# Mutating a nanobody against an Xre family antitoxin

The target is the Xre family antitoxin component of a toxin-antitoxin system from Bacteroidaceae.

Target sequence: MKTICATMDVMPTSVYRLESGTNNFNLKLLMNYLNAINARIVLSSANKSSVVFSDYEQFIDWLIQTRTQVSYTQRILAEKTGITHVTIANIESKKNVVTIDYFLKIIEVLNYELNIESI

Starting nanobody, numbered sequentially rather than by an antibody scheme: DVQLVESGGGSVQAGGSLRLSCAASGKTLSDYAIGWFRQAPGKEREGVAAGLPDRNFYYYADSVKGRFTVSLDNAENTVYLQMNSLKPEDTALYYCAAGKSTGAIILNEDFYKYWGQGTQVTVSS

The predicted pose of the binder on its target:
Amino acid sequence: MKTICATMDVMPTSVYRLESGTNNFNLKLLMNYLNAINARIVLSSANKSSVVFSDYEQFIDWLIQTRTQVSYTQRILAEKTGITHVTIANIESKKNVVTIDYFLKIIEVLNYELNIESI
Amino acid sequence: DVQLVESGGGSVQAGGSLRLSCAASGKTLSDYAIGWFRQAPGKEREGVAAGLPDRNFYYYADSVKGRFTVSLDNAENTVYLQMNSLKPEDTALYYCAAGKSTGAIILNEDFYKYWGQGTQVTVSS
Repeated sequence: MKTICATMDVMPTSVYRLESGTNNFNLKLLMNYLNAINARIVLSSANKSSVVFSDYEQFIDWLIQTRTQVSYTQRILAEKTGITHVTIANIESKKNVVTIDYFLKIIEVLNYELNIESI
Repeated sequence: DVQLVESGGGSVQAGGSLRLSCAASGKTLSDYAIGWFRQAPGKEREGVAAGLPDRNFYYYADSVKGRFTVSLDNAENTVYLQMNSLKPEDTALYYCAAGKSTGAIILNEDFYKYWGQGTQVTVSS
């Protein structure tokens, strides 16, 4: 994280919130920052799947597909994450960019862990 | 339906290079997610590399990162795995696999529906 701050001169407070796990920073901005430092998000599951996205839109497509595969409606996902159904719907329709705190809740409910890896 | 045929395997000294080919027929590989997997004797098959050729977007396992490179030749409908700085632990049967593109790279063999027969790579010390 300290190296991330030094590379991206724009958001020390946002990086601090990410390190502490209390983030209002959005996922698209995080992905742009990581790309700038030649890094990326990797999602890992218990079955040793590694999932990597080319861009933010691919995360949204993956989210819809993944929750559907486990028979979760938007309402069920909302209930399990504690995020409102309207907010889930707006995230999936790309009307809103998901914040890091909501992103972390969503992937946890879907049984994925966040990793950051160098490209 | 896609048919995949690997070639290019063989024996090489440690530090050497090999290029594996995965030729496809039936469908254009650019419409698919492509994976390379390997299985060493007595071990489970593991993902080596995967990618979305239409986006030139690839992911590599830590054990091969910086040494292996995937590329696509659209004209030949062939995916390549360039393997440099080979080590004895790279000895394995290498498989090419294809699955329907979802826009994400998934390094898990269960995702891939179509598989080649495998090509043997042996790296001697």

All structures and effects on binding described here are computed predictions, not measurements.

## Step 1

The binder's Tyr59, in CDR2, rests against target Arg40, Val42 and Val52 and hydrogen-bonds to Glu117. Its Gly103, in CDR3, grazes target Ser54 and Gln58. Is binding gained or reduced with Tyr59Ile and Gly103Phe?

Reduced, in the prediction, so the starting design remains the running best. No reliable pose emerges. Losing the tyrosine's hydroxyl or crowding the glycine's space could be responsible.

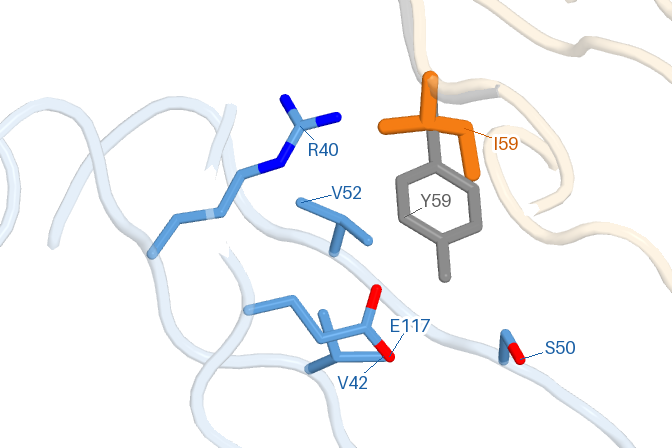
Tyr59Ile is overlaid on the earlier pose, with the old side chain gray, the new one orange, and target Arg40, Val42, Val52 and Glu117 blue. These views use one predicted model apiece and draw its polar contacts as dashes; only those that persist from model to model count as bonds in the text.

## Step 2

Binder Thr102 brushes target Gln58 and Gln65, Ala104 touches target Phe53, and Ile105 pairs backbones with target Val52. If Thr102Ile, Ala104Phe and Ile105Val were made, would binding suffer?

Yes, predicted binding suffers, and the mutations are dropped. The variant cannot be placed confidently, so contacts do not reveal which change matters.

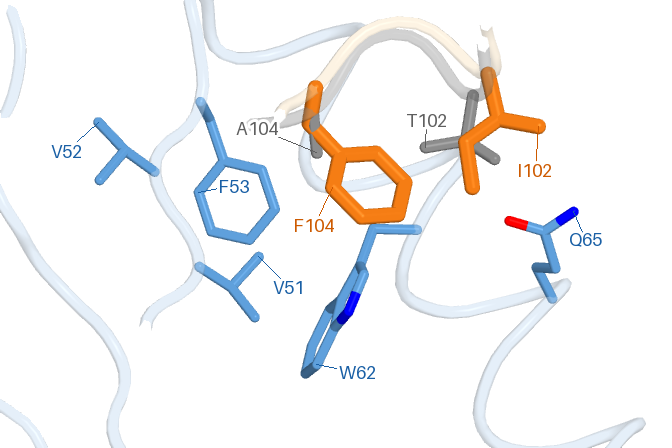
Ala104Phe and Thr102Ile are overlaid on the earlier pose beside target Phe53, Trp62 and Gln65.

## Step 3

Binder Phe57 lies against target Val52, Phe53 and Ser54, Gly103 skims the surface, and Leu107 pairs backbones with target Ser50. With Phe57Met, Gly103Asn and Leu107Tyr, would the binder hold on more firmly?

No, the modelled hold is weaker, and the starting design stays. The pose is uncertain, but flexible methionine may cover this stretch of the target less well than a flat ring.

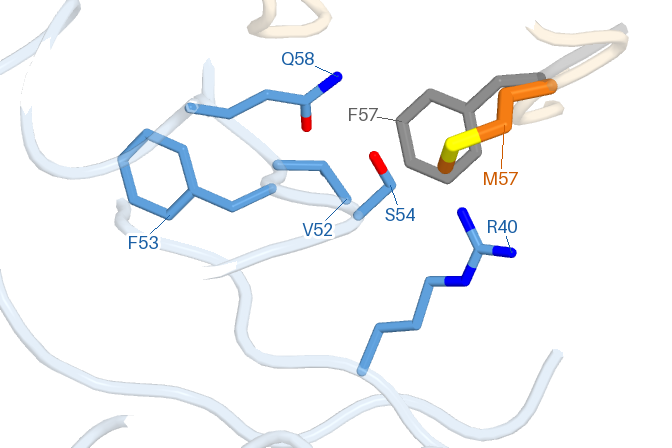
Phe57Met is shown with target Arg40, Val52, Phe53 and Ser54.

## Step 4

Binder Phe57 covers target Val52 through Ser54, Ile106 touches target Val51, and Asn108 hydrogen-bonds to target Asn47 and Ser49. Is a variant with Phe57Ile, Ile106Lys and Asn108Tyr better, worse or the same as the running best?

Worse, by prediction, and it is set aside. There is no dependable pose, though placing a charged lysine against the target's nonpolar Val51 is one plausible cost.

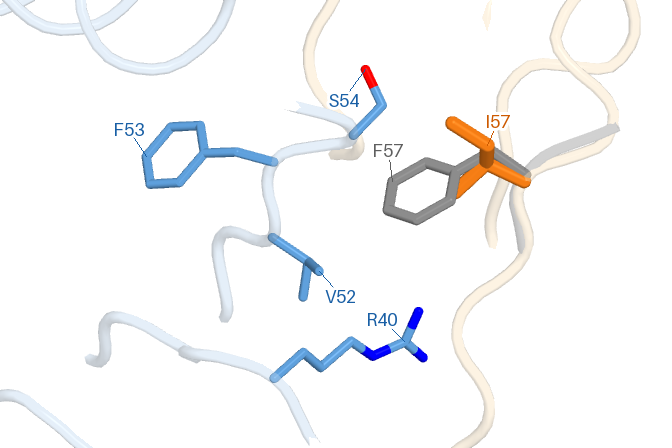
Phe57Ile is overlaid on the earlier pose near target Val52, Phe53 and Ser54.

## Step 5

Binder Tyr58 and Leu107 bond through their backbones to target Arg40 and Ser50, respectively, while Tyr59 spans target Arg40, Val42, Val52 and Glu117. Claim: Tyr58Ser, Tyr59His and Leu107Phe make a better binder. Agree or disagree?

Agree, it is predicted to bind better, and all three enter the running best. Both backbone bonds survive. His59 hydrogen-bonds to target Arg40 and touches Val52, and binder Phe57 gains contact with target Arg40. Smaller side chains may let CDR2 settle around that arginine, though no mutation is isolated.

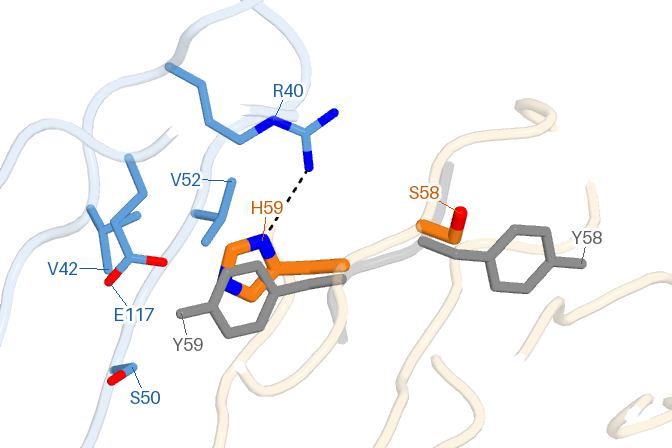
Tyr59His and Tyr58Ser appear with target Arg40, Val42, Val52 and Glu117.

## Step 6

Binder Gly103 now makes a backbone hydrogen bond to target Ser54, while Phe111 has no consistent target contact. Is binding gained or reduced with Gly103Ser and Phe111Tyr?

Predicted binding is greatly reduced, and neither mutation is kept. No convincing pose is found. Glycine permits close approaches and unusual backbone angles, so even serine may be too much here.

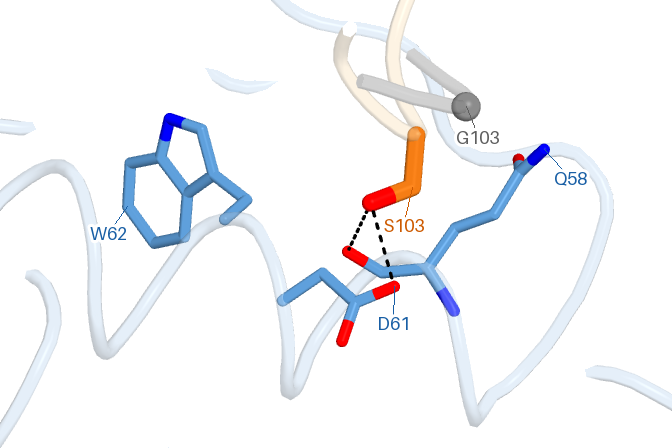
Gly103Ser is shown with target Gln58, Asp61 and Trp62.

## Step 7

Binder Ser58, Gly103 and Ile105 make backbone hydrogen bonds to target Arg40, Ser54 and Val52, respectively. Would binding suffer with Ser58Tyr, Gly103Ser and Ile105Val?

Yes, it is expected to suffer, so the step 5 design stands. The pose is unresolved. A second loss involving Gly103Ser casts suspicion on that mutation without proving it responsible.

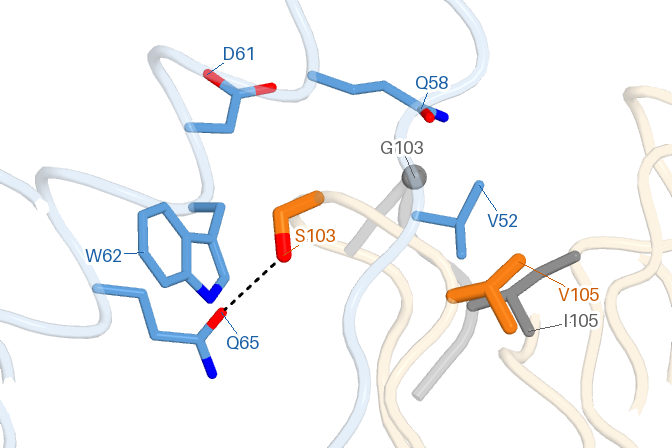
Gly103Ser and Ile105Val appear with target Val52, Gln58, Asp61 and Trp62.

## Step 8

Binder Arg55 forms a salt bridge with target Asp55 and also contacts target Ser54 and Gln58. Binder Phe107 pairs backbones with target Ser50. Would Arg55Asp and Phe107Tyr give a firmer hold?

No, the predicted hold is far weaker, and both are discarded. Without a trustworthy pose the cause is uncertain, but the new aspartate could repel the target's Asp55.

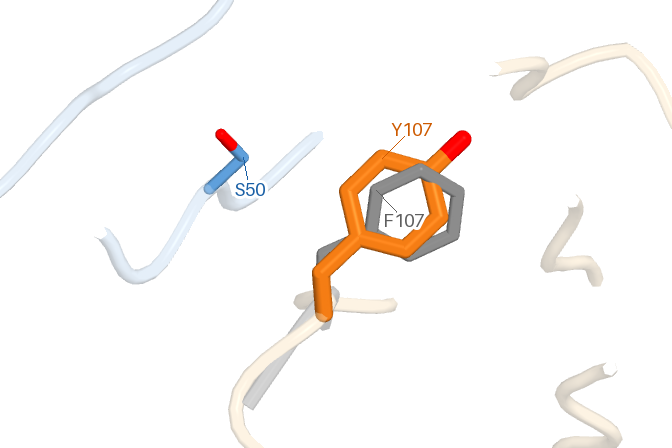
Phe107Tyr is overlaid on the earlier pose beside target Ser50.

## Step 9

Binder Ala104 touches target Phe53, and Ile106 touches target Val51. Is the variant with Ala104Phe and Ile106Thr better, worse or the same as the running best?

Far better, in the prediction, and it becomes the running best. Phe104 reaches target Val51 and Phe53 on a strand and Asp61, Trp62 and Gln65 on a helix. Thr106 keeps the contact with target Val51 and adds a hydrogen bond to the backbone of target Ser50. Elsewhere, binder His59 and Thr102 gain hydrogen bonds, while Arg55 loses its salt bridge.

The ring probably fills a largely hydrophobic space between strand and helix, although the two mutations share the credit. Ala104Phe also appears in step 2, so its context evidently matters.

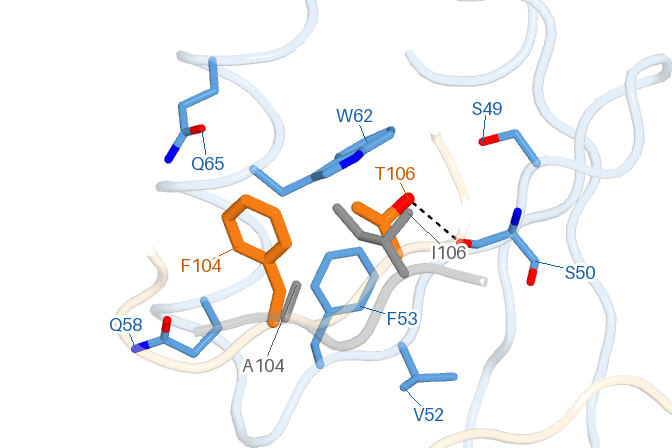
Ala104Phe and Ile106Thr are shown with target Ser50, Phe53, Trp62 and Gln65.

## Step 10

Binder Phe57 still covers target Val52 through Ser54, and the Ser58 backbone bonds to target Arg40. Claim: Phe57Val and Ser58His improve binding. Agree or disagree?

Disagree; computed binding is far worse, and the step 9 design stays. No clear pose results. Short, branched valine probably cannot span the surface that the ring covers, though the histidine may contribute.

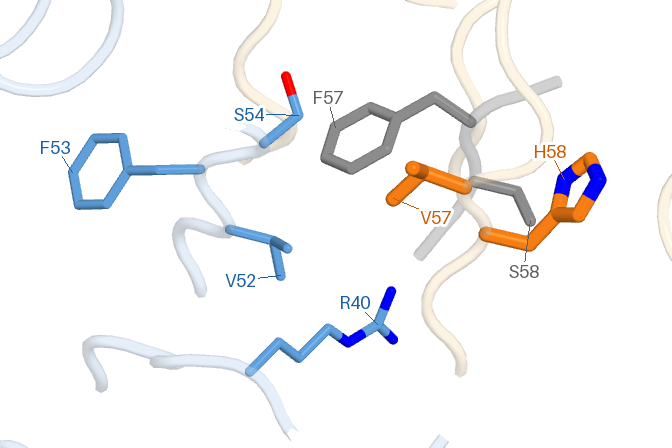
Phe57Val and Ser58His appear with target Arg40, Val52, Phe53 and Ser54.

## Step 11

Binder Arg55 hydrogen-bonds to target Ser54, and Phe57 rests on target Val52 through Ser54. Is binding gained or reduced with Arg55Tyr and Phe57Asp?

Sharply reduced, by prediction, and neither is carried forward. The binder adopts a different pose in which neither new residue keeps a lasting target contact. The cost of burying a carboxylate against a largely nonpolar patch may disfavor the original arrangement.

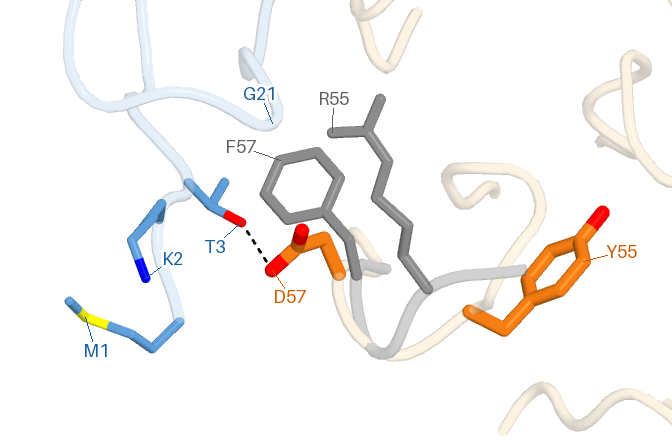
Phe57Asp and Arg55Tyr are shown with the old binder overlaid on the new pose, alongside target Met1, Lys2, Thr3 and Gly21.

## Step 12

Binder Thr102 hydrogen-bonds to target Gln58 and Asp61. Backbone bonds join Gly103 to target Ser54 and Gln58, and binder Asn108 to target Ser49. If Thr102Arg, Gly103Asp and Asn108Trp were made, would binding suffer?

Yes, modelled binding suffers badly, and the running best is unchanged. The binder's placement is uncertain, but three larger side chains could disturb hydrogen bonds at both ends of this CDR3 segment.

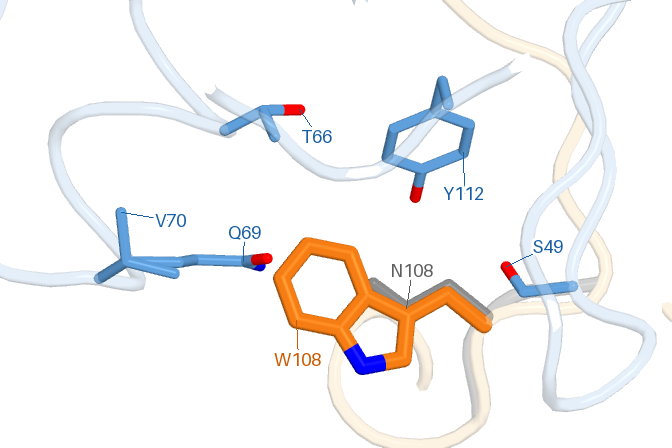
Asn108Trp is overlaid on the earlier pose with target Ser49, Thr66, Gln69 and Tyr112.

## Step 13

Binder Ser58 and Phe107 use their backbones to bond to target Arg40 and Ser50, respectively. With Ser58Thr and Phe107Leu, would the binder hold on more firmly?

No, it is predicted to hold about as firmly as before, so the step 9 design remains. Both bonds persist, and Leu107 adds contacts with target Ser49, while binder Arg55 loses its bond to target Ser54. Reliance on backbone atoms probably explains the tolerance for these swaps.

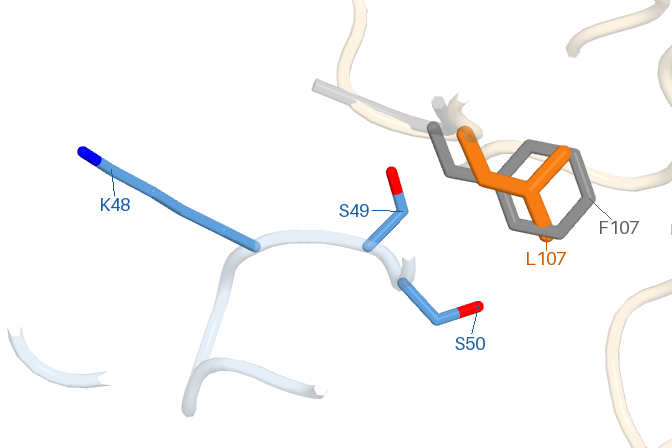
Phe107Leu is shown with target Lys48, Ser49 and Ser50.

## Step 14

Binder Phe104 nestles between the target's strand and helix, while Ile105 both pairs backbones with target Val52 and leans against it. Is the variant with Phe104Leu and Ile105Val better, worse or the same?

Far worse, as computed, and it is dropped. Leu104 retains target Val51, Phe53 and Trp62 but misses Asp61 and Gln65. Binder Val105 keeps only the backbone bond, and Gly103 loses its bond to target Gln58. Poorer reach toward the helix is a likely cause, though the two mutations are not separated.

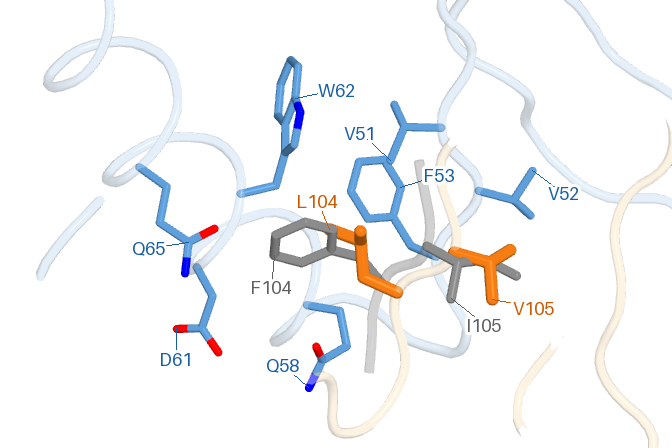
Phe104Leu and Ile105Val appear with target Val52, Phe53, Asp61, Trp62 and Gln65.

## Step 15

Binder Thr102 bonds to target Gln58 and Asp61, Phe107 pairs with target Ser50, and Phe111 grazes target Gln65 and Gln69. Claim: Thr102Gly, Phe107Thr and Phe111Leu make a better binder. Agree or disagree?

Disagree; predicted binding is worse, and none is kept. Gly102 makes a backbone bond to target Gln58 but none to Asp61. Thr107 retains its pairing and adds a bond to target Ser50, while Leu111 remains peripheral. Losing the hydroxyl at position 102 and loosening the loop may outweigh the gains.

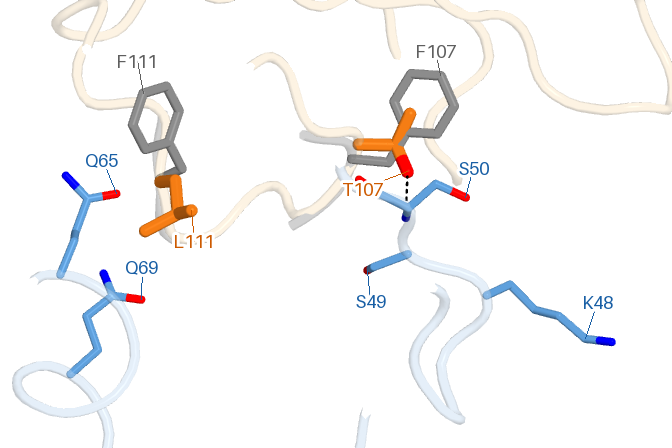
Phe107Thr and Phe111Leu are shown with target Ser49, Ser50, Gln65 and Gln69.

## Step 16

Binder Phe57 covers target Val52 through Ser54, Gly103 bonds to target Ser54 and Gln58, and Phe111 brushes target Gln65 and Gln69. Is binding gained or reduced with Phe57Gln, Gly103His and Phe111Thr?

Greatly reduced, in the prediction, leaving the running best in place. Gln57 bonds to target Gln58, His103 bonds to target Gln58 and Asp61, and Thr111 just reaches target Gln65. These polar contacts apparently cannot replace the ring's packing at position 57 and the lost backbone pairing with target Ser54.

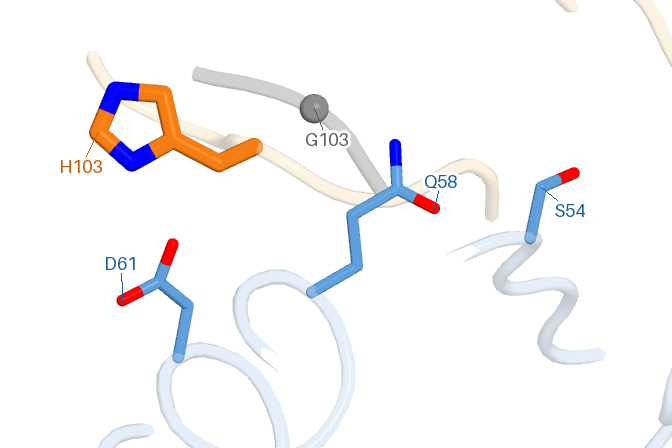
Gly103His appears with target Ser54, Gln58 and Asp61.

## Step 17

Binder Phe104 sits among target Val51, Phe53 and the helix around Trp62, Ile105 pairs with target Val52, and Thr106 contacts target Ser50 and Val51. Would binding suffer with Phe104Asn, Ile105Leu and Thr106Lys?

Yes, it is expected to suffer severely, and all three are discarded. No pose is reliable. Small, polar asparagine and charged lysine probably suit the nonpolar surface around target Val51 poorly.

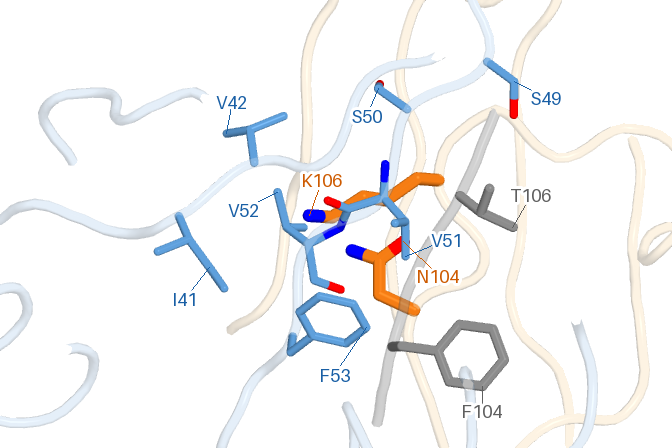
Phe104Asn and Thr106Lys are overlaid on the earlier pose near target Ser50, Val51 and Phe53.

## Step 18

Binder Arg55 hydrogen-bonds to target Ser54, while Ile105 and Phe107 pair backbones with target Val52 and Ser50. Would Arg55Lys, Ile105Val and Phe107Leu give a firmer hold?

Yes, the modelled hold is firmer, and this becomes the running best. Lys55 has no persistent target contact, while Val105 and Leu107 preserve the backbone pairing. These contacts do not explain the gain. Valine's preference for strands might help, but Ile105Val also appears in three losing variants.

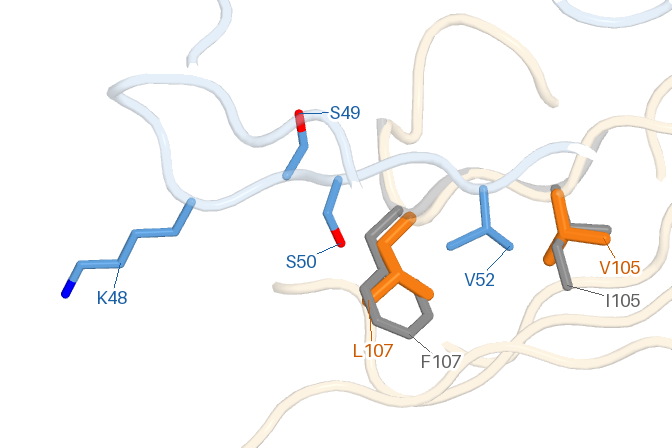
Ile105Val and Phe107Leu are shown with target Lys48, Ser49, Ser50 and Val52.

## What this target wants from a binder

The step 18 design is the overall best and is predicted to bind far better than the start. It carries Arg55Lys, Tyr58Ser, Tyr59His, Ala104Phe, Ile105Val and Ile106Thr, with position 107 back to leucine.

Final sequence: DVQLVESGGGSVQAGGSLRLSCAASGKTLSDYAIGWFRQAPGKEREGVAAGLPDKNFSHYADSVKGRFTVSLDNAENTVYLQMNSLKPEDTALYYCAAGKSTGFVTLNEDFYKYWGQGTQVTVSS

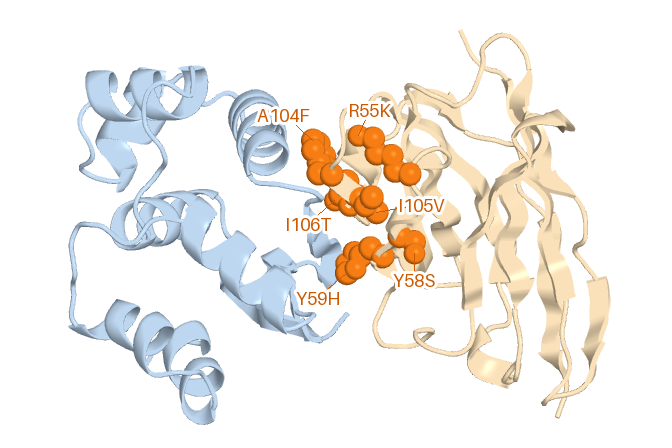
The final complex shows the target in pale blue and the binder in pale orange, with side chains that differ from the start as orange spheres.

The predictions favor a CDR3 that runs along the target's strand, with binder Gly103, Val105 and Leu107 pairing backbones with target Ser54, Val52 and Ser50. Between those anchors, they favor a large aromatic ring at binder position 104, reaching from target Val51 and Phe53 to the helix around Trp62. Threonine at binder position 106 supplies both packing and a hydrogen bond, and Phe111 ends up against target Trp62, Gln65 and Gln69.

In CDR2, they favor phenylalanine at 57 over target Val52 through Ser54, a small residue at 58 whose backbone bonds to target Arg40, and histidine at 59 beside target Ser50 and Val52. The salt bridge to target Asp55 appears dispensable.

The predictions argue against replacing binder Gly103 or Phe57, shrinking Phe104, or placing lysine at 106 or an acid at 55. Every such variant loses, though always with other mutations present, so these preferences remain inferences from recurring patterns.